# Antibody variants against an Actinomycetes RNA methyltransferase

The target, an RNA methyltransferase from Actinomycetes: MVVLDPPRAGAGRKTVEHLSSLGARRIAYVACDPAALARDLAYFRDGGYRVRTLRVFDLFPMTHHVECVAILEPAEKGR

The starting antibody Fv, numbered sequentially along each chain: VH: QVQLVESGGGVVQPGRSLRLSCAASGFTYEIILDHWVRQTTGKGLEWVAIIIEFIDFTYYADSVKGRLTISRDNSKNTLYLQMNSLRVEDTALYYCAREVKDGETLEIVMAIWGQGTMVTVSS VL: DIQMTQSPSTLSASVGDRVTITCRASQSVDDLLAWYQQKPGKAPNLLIYKASSLQSGVPSRFSGSGSGTEFTLTISSLQPDDFATYYCQQSYYRWTFGQGTRVEIK

Predicted structure:
């Protein structure tokens, strides 16, 4: 399993493309912002990964921040 | 090419509800990242909500959380904004917008916007 | 939230002028900054994303620069079609827009 905890801006397209090419069976992706989450998950989908599970945590309630942990896996045939 | 058309705006009293629709046409993408953005003369452009359709994730601006709900009906290719407990400060022109992949750089950008639908909340 | 402040709020210019609009963020947004043009009665139109990347179909007289907290939109030679309001928008932490800069005919 590969664990990816990118900066707040996210991993970005090129980093996600590179990670997708490595063929990991599982990627744990951590995001602290919905904008970074939206972009990076779209890039992973283009890279042939699907979201197996998504968990949303309110780890810092006084700051109104949320953490999201997405478990990604290679998409099956046809996806 | 995707086109977005909003509808359902109108004039309502404070405390009432309204549902906005955003119909998409020309859609061929598998990934849907849709937003509501509103505009007033006083506050300008204000982001309202996102739906990341393929993981069923929604997120809201603090000013609307608990009162507005973004959703999508994929069978109708339509985005919704359910607006409850409306306040005078919710008066705005409401746009739907979609993030799409740029054909040259492959970056995800908020490039597709509808024309807007006007919501007026007045007592 | 990250506050985005544009200057000037209004700018009077003539056709052919070089126009510069500044956007300041209350904290670093890296290069996750977009510029939009909006004409009356129309939706915002994306011009620049990632601070300096030109959206397809946008004239090359538009350019963007900056990173961190300071960003600039430049129109090298103002055309009649460029009289509009311009907004910056960050996507580093949620989404926030600048208050807009109205470019009007002198």
């Amino acid at each position: 399993m590969v664990v990816l905890d990118p900066p707040r801006a996210g991993a970005g397209r090129k980093t996600v493309e590179h990670l997708s090419s490595l063929g990991a069976r599982r990627i744990a992706y951590v995001a602290c912002d919905p904008a970074a989450l939206a972009r990076d998950l779209a890039y992973f989908r283009d890279g042939g990964y699907r979201v197996r599970t998504l968990r949303v945590f309110d780890l810092f309630p006084m700051t109104h921040h949320v953490e999201c942990v997405a478990i990604l896996e290679p998409a099956e045939k046809g996806r | 090419q995707v086109q977005l058309v909003e509808s359902g705006g109108g004039v309502v009293q404070p405390g009432r509800s309204l549902r906005l629709s955003c119909a998409a046409s020309g859609f061929t993408y598998e990934i849907i990242l849709d937003h509501w953005v509103r505009q007033t003369t006083g506050k300008g452009l204000e982001w309202v909500a996102i739906i990341i359709e393929f993981i069923d994730f929604t997120y809201y601006a603090d000013s609307v959380k608990g009162r507005l709900t973004i959703s999508r009906d994929n069978s109708k290719n339509t985005l919704y904004l359910q607006m409850n407990s409306l306040r005078v400060e919710d008066t705005a022109l409401y746009y739907c917008a979609r993030e799409v992949k740029d054909g040259e750089t492959l970056e995800i950008v908020m490039a597709i916007w509808g024309q807007g639908t006007m919501v007026t909340v007045s007592s | 939230d990250i506050q985005m402040t544009q200057s000037p709020s209004t700018l009077s210019a003539s056709v052919g002028d070089r126009v510069t609009i500044t956007c300041r963020a209350s904290q670093s947004v890296d290069d996750l900054l977009a510029w939009y043009q909006q004409k009356p009665g129309k939706a915002p139109n994306l011009l620049i994303y990632k601070a300096s990347s030109l959206q397809s179909g946008v004239p090359s007289r538009f350019s963007g620069s900056g990173s961190g907290t300071e960003f600039t939109l430049t129109i090298s030679s103002l055309q009649p079609d460029d009289f509009a309001t311009y907004y910056c928008q960050q996507s580093y932490y949620r989404w926030t827009f600048g208050q807009g800069t109205r470019v009007e005919i002198k």

All structures and effects on binding here are computational predictions, not measurements.

## 1. Heavy Ile31 to Val, Leu33 to Trp and Ile108 to Leu

All three original residues touched one target helix: Ile31 at Ala42 and Arg45, Leu33 at Ala38, and Ile108 at Tyr43. The modelled interface deteriorated sharply from the starting design, leaving no reliable pose. Tryptophan may have been too bulky against Ala38, but its share of the damage was not isolated.

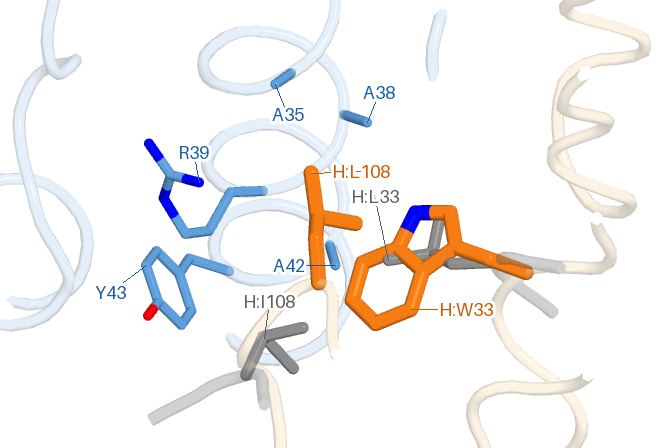
Heavy Leu33 to Trp and Ile108 to Leu near target Ala38, Ala42 and Tyr43, with old side chains gray, new ones orange and target residues blue. Here and below, any dashes link polar atoms that lie close in one sampled model; only those that persist from model to model count as bonds in the text.

## 2. Heavy Ile108 to Leu

Ile108, in CDR-H3, packed against target Tyr43 and hydrogen-bonded to it through the backbone. Alone, this replacement was computed to be unfavorable, and the pose was again uncertain. Leucine branches farther from the backbone, so isoleucine's shape may matter here.

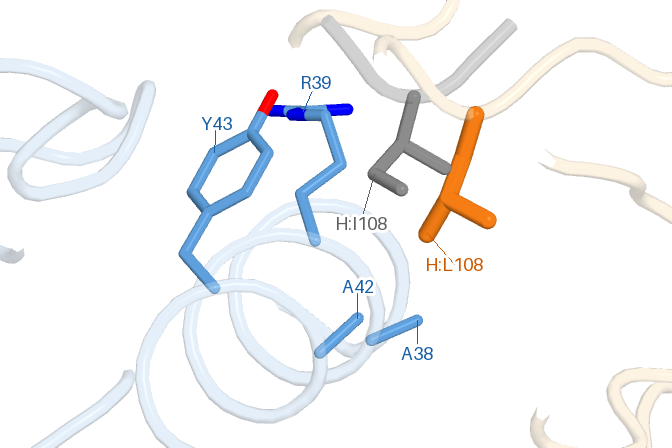
Heavy Ile108 to Leu beside target Arg39, Ala42 and Tyr43.

## 3. Heavy Ile55 to Val

In CDR-H2, Ile55 rested on Leu54 of a target strand. Computed binding went up, and this variant became the running best. Valine kept that contact and added target Leu41 and Val51. Losing one carbon probably let it settle more fully into this hydrophobic patch.

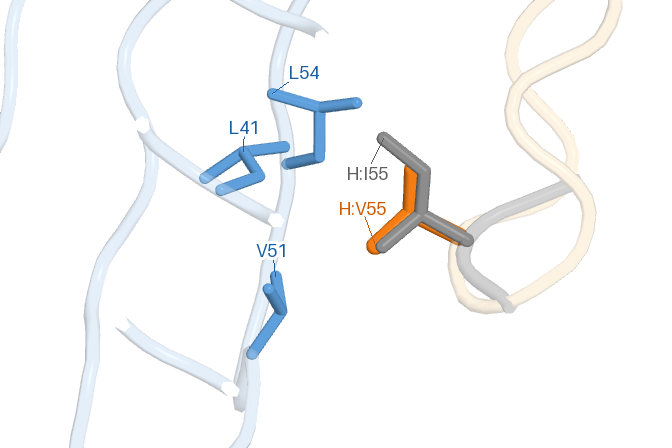
Heavy Ile55 to Val with target Leu41, Val51 and Leu54.

## 4. Heavy Glu30 to Asp

Glu30, in CDR-H1, formed a salt bridge with target Arg45. Shortening it left computed binding essentially level, so the running best kept Glu. Aspartate made the same bridge, suggesting that either acid could reach the long, flexible arginine.

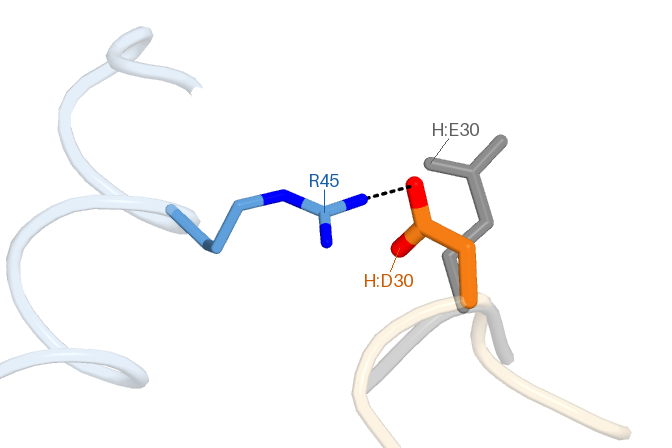
Heavy Glu30 to Asp next to target Arg45.

## 5. Heavy Tyr59 to Leu, heavy Lys101 to Arg and light Arg94 to Lys

Heavy Tyr59 touched target Pro34 and Val66, while heavy Lys101 formed a salt bridge with Asp46. Light Arg94 packed on Pro34 and hydrogen-bonded with Asp33 and His64. The combination was computed to be strongly unfavorable.

The pose moved. Heavy Leu59 kept only Val66, heavy Arg101 lost the bridge, and light Lys94 paired with target Asp58 instead. Preserving both positive charges did not preserve their partners, though no single replacement could be blamed.

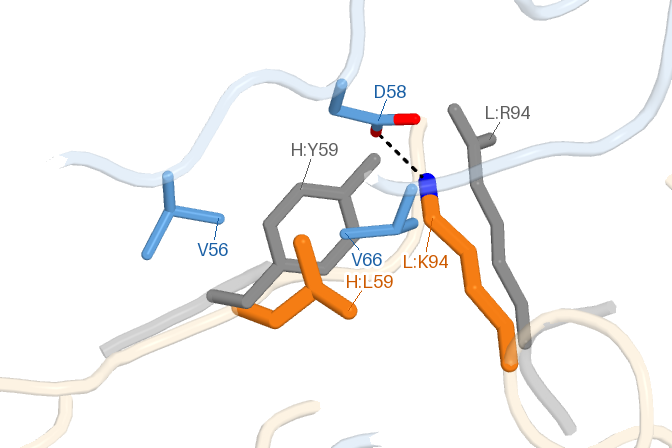
Light Arg94 to Lys and heavy Tyr59 to Leu near target Val56, Asp58 and Val66, with the old binder laid onto the new pose.

## 6. Heavy Phe57 to Leu

The CDR-H2 ring of Phe57 spanned target Pro34, Leu37, Leu54, Val56 and Cys68. With leucine, computed binding dropped steeply. Only the Leu54 contact survived, so hydrophobicity alone seemed insufficient: a broad, flat ring was probably needed to cover both helix and strands.

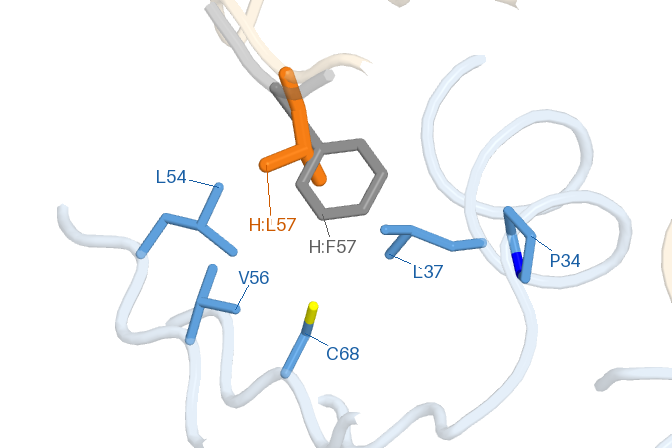
Heavy Phe57 to Leu amid target Pro34, Leu37, Leu54, Val56 and Cys68.

## 7. Light Tyr93 to Phe

Tyr93, in CDR-L3, lay against Arg8 in a target loop. Removing its hydroxyl was computed to be roughly neutral, and the replacement was not kept. Phenylalanine retained Arg8 and also touched target Asp33 and His65, but apparently neither the hydroxyl nor the added packing counted for much.

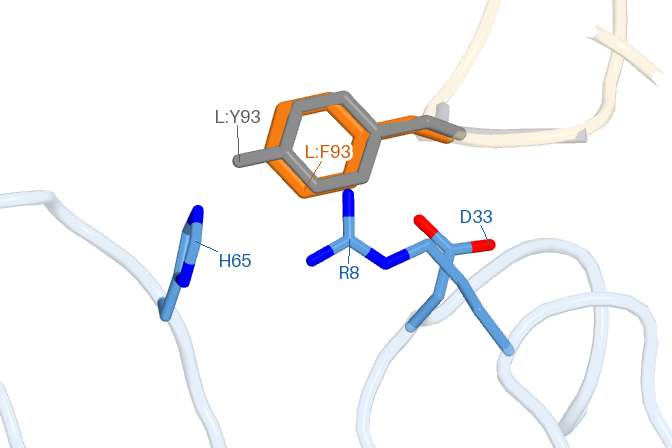
Light Tyr93 to Phe with target Arg8, Asp33 and His65.

## 8. Heavy Leu106 to Gly

Leu106, in CDR-H3, leaned on target Arg13. The modelled interface improved without this side chain, and glycine joined heavy Val55 in the running best. It only grazed target Arg13 and Tyr43, so direct contacts did not explain the gain. Less bulk or a more flexible backbone may have helped neighboring loop residues sit comfortably.

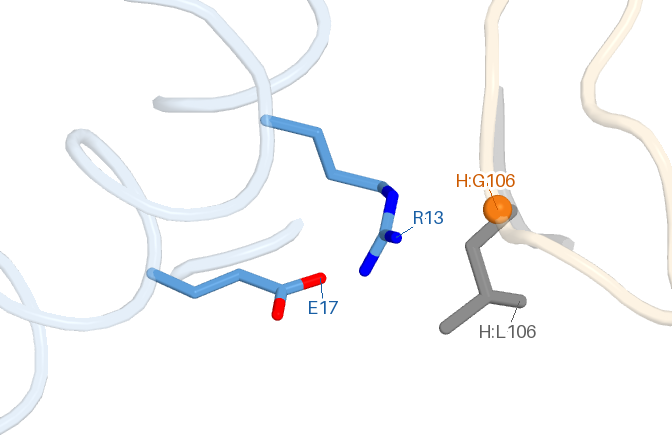
Heavy Leu106 to Gly near target Arg13 and Glu17.

## 9. Heavy Ile50 to Leu, heavy Phe57 to Trp and light Ser91 to Asp

Heavy Ile50 brushed target Ala38, heavy Phe57 covered Leu37, Leu54, Val56 and Cys68, and light Ser91 hydrogen-bonded to Arg39. Together, the replacements sent computed binding far down.

Heavy Leu50 had no consistent contact, and heavy Trp57 reached only target Pro34 and Val56. Light Asp91 hardly met Arg39 despite their opposite charges. Either the oversized ring or the lost hydrogen bonds could have contributed.

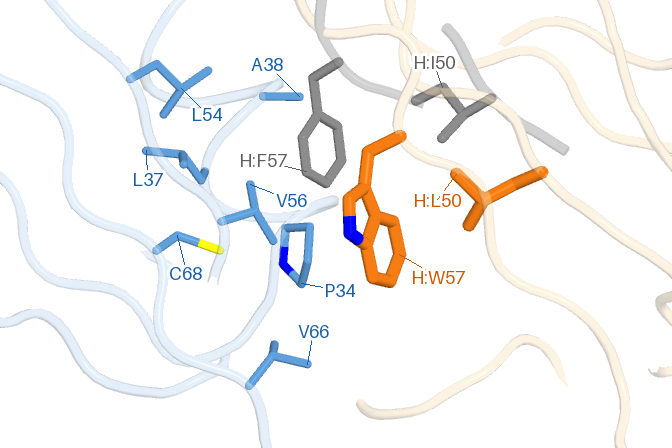
Heavy Phe57 to Trp and Ile50 to Leu near target Pro34, Leu37, Ala38, Leu54 and Val56.

## 10. Heavy Glu30 to Gly

In the running best, Glu30 now made only glancing contact with target Arg45. Glycine was computed to be unfavorable. Its contact was similarly faint, leaving the cause unclear. Since aspartate had been tolerated, a negative charge near Arg45 may have helped, or glycine may have loosened the loop.

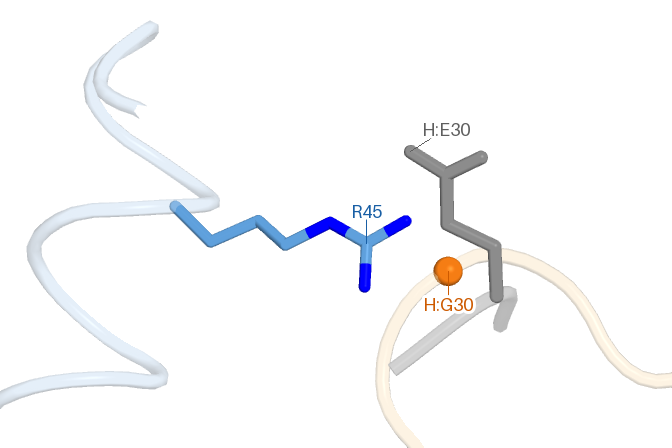
Heavy Glu30 to Gly beside target Arg45.

## 11. Heavy Ile31 to Leu, light Gln55 to His and light Tyr93 to Ser

Heavy Ile31 packed against target Ala42 and Arg45, and light Tyr93 against Arg8 and His65. Light Gln55, in CDR-L2, had no stable target contact. This set was computed to be favorable, and all three replacements entered the running best.

Heavy Leu31 kept Arg45, light His55 stayed off the interface, and light Ser93 skimmed Arg8 and Asp33. Elsewhere, heavy Ile108 gained packing on target Arg39, while light Arg94 lost its hydrogen bond to His64. These mixed changes offered no clear explanation, and no replacement could take individual credit.

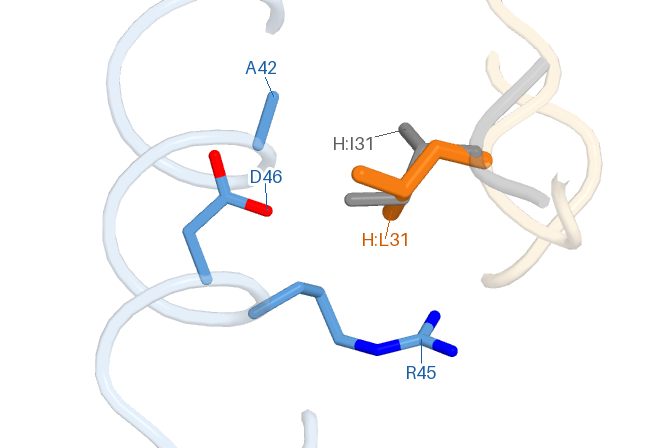
Heavy Ile31 to Leu with target Ala42, Arg45 and Asp46.

## 12. Heavy Leu33 to Val, heavy Phe54 to Leu and light Ser93 to Arg

Heavy Leu33 sat on target Ala38 and heavy Phe54 on Leu41 and Arg45, while light Ser93 lay at the edge of Arg8 and Asp33. The modelled interface deteriorated severely, and no dependable pose emerged. Shrinking two hydrophobic residues may have weakened packing on the helix, and the new arginine may have repelled target Arg8.

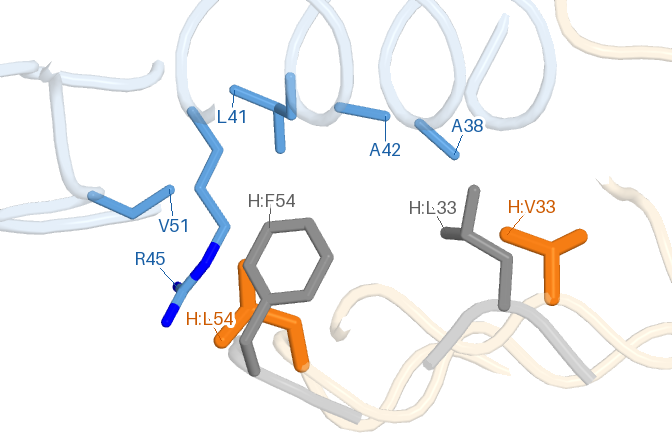
Heavy Phe54 to Leu and Leu33 to Val near target Ala38, Leu41 and Arg45.

## 13. Heavy Gly106 to Trp

Gly106 had only marginal contact with target Arg13 and Tyr43. Computed binding went down with tryptophan, which engaged them no better despite its size. Glycine had now outperformed two large side chains, consistent with this position needing space or flexibility.

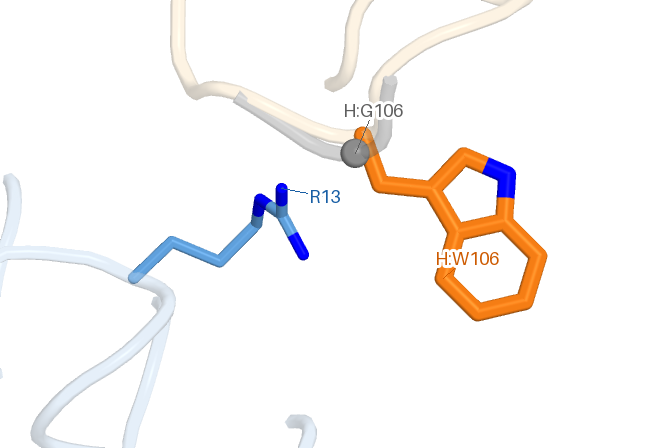
Heavy Gly106 to Trp next to target Arg13.

## 14. Light Tyr92 to Ser

The CDR-L3 residue Tyr92 packed against target Arg8 and Ala9. Computed binding barely moved, and tyrosine stayed. Serine hydrogen-bonded to Arg8, as did the backbone of light Ser28, so polar contacts plausibly made up for the missing ring.

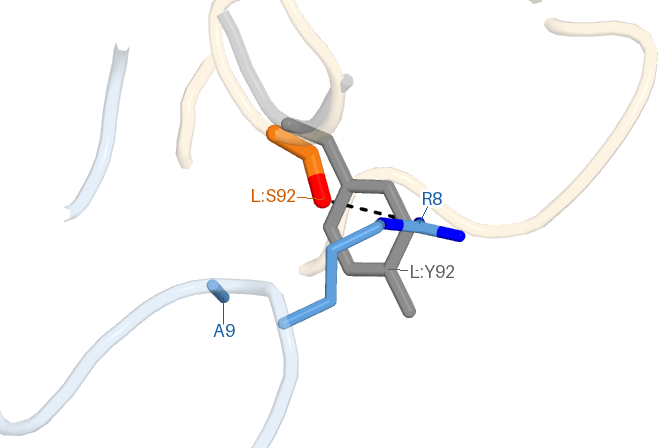
Light Tyr92 to Ser with target Arg8 and Ala9.

## 15. Heavy Ile52 to Val

Ile52, in CDR-H2, touched Leu37 and Ala38 on the target helix. The modelled interface deteriorated with valine. It reached only Ala38, and heavy Phe57 also lost target Cys68. The same trim that had helped at heavy position 55 probably left a gap here.

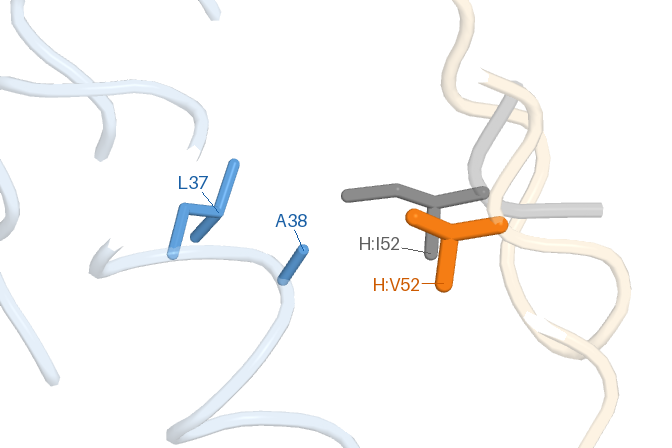
Heavy Ile52 to Val against target Leu37 and Ala38.

## 16. Light Ser93 to Thr

Ser93 was only loosely in touch with target Arg8 and Asp33. Adding a methyl group made no appreciable difference to computed binding, so serine remained. Threonine's contacts were just as light, as expected for a peripheral position.

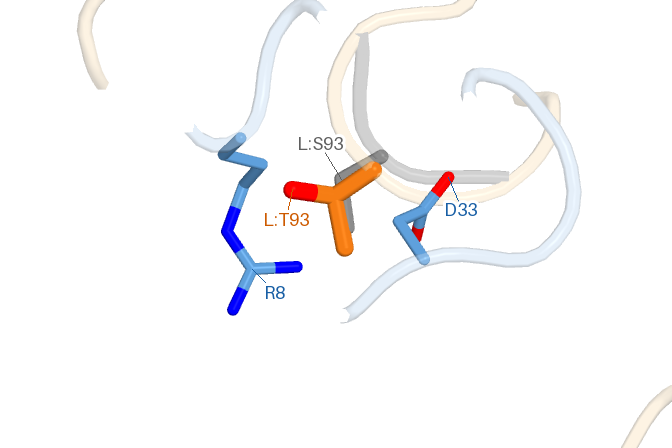
Light Ser93 to Thr near target Arg8 and Asp33.

## 17. Heavy Glu107 to Arg

Glu107, in CDR-H3, formed a salt bridge with target Arg13 and a hydrogen bond with Tyr43. Reversing its charge was computed to be highly unfavorable. Arginine made neither bond, the pose changed, and heavy Leu31 and Ile52 lost their previous helix contacts. Repulsion from Arg13 likely compounded the loss of an anchor.

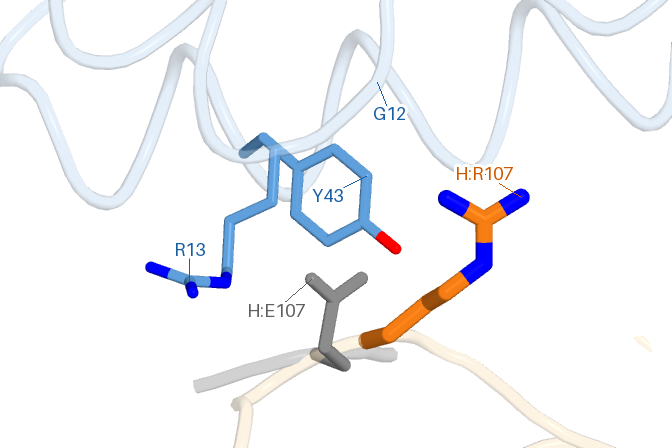
Heavy Glu107 to Arg with target Gly12, Arg13 and Tyr43.

## The best design

Variant 11 was the best overall, carrying heavy Ile31 to Leu, Ile55 to Val and Leu106 to Gly, plus light Gln55 to His and Tyr93 to Ser. Its interface was confidently modelled, and computed binding was far above that of the start.

Its sequence: VH: QVQLVESGGGVVQPGRSLRLSCAASGFTYELILDHWVRQTTGKGLEWVAIIIEFVDFTYYADSVKGRLTISRDNSKNTLYLQMNSLRVEDTALYYCAREVKDGETGEIVMAIWGQGTMVTVSS VL: DIQMTQSPSTLSASVGDRVTITCRASQSVDDLLAWYQQKPGKAPNLLIYKASSLHSGVPSRFSGSGSGTEFTLTISSLQPDDFATYYCQQSYSRWTFGQGTRVEIK

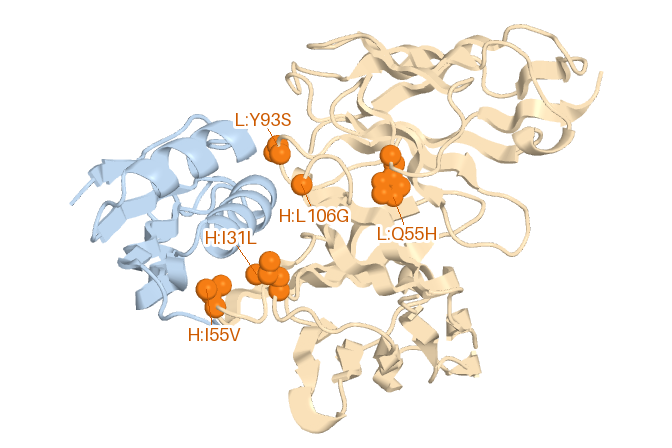
The whole final complex, with the target pale blue, the binder pale orange and side chains that differ from the start as orange spheres.

## What this target wants from a binder

The predictions favored closely fitted hydrophobic side chains in CDR-H2: Phe at heavy 57 across the target helix and strands, Ile at heavy 52 on Leu37 and Ala38, and Val at heavy 55 among Leu41, Val51 and Leu54. In CDR-H3, they favored Glu at heavy 107 facing target Arg13, Ile at heavy 108 against Tyr43, and Gly at heavy 106. Either acid served at heavy 30, near target Arg45.

Heavy Leu33, Phe54, Tyr59 and Lys101 and light Ser91 and Arg94 also carried the modelled interface. They were replaced only in combinations, all unfavorable, so their individual importance remained uncertain. Light positions 92 and 93 were more forgiving, accepting aromatic or small polar residues.

The predictions argued against a positive charge at heavy 107, bulk at heavy 106, glycine at heavy 30, and treating hydrophobic residues as interchangeable at heavy 52, 57 and 108.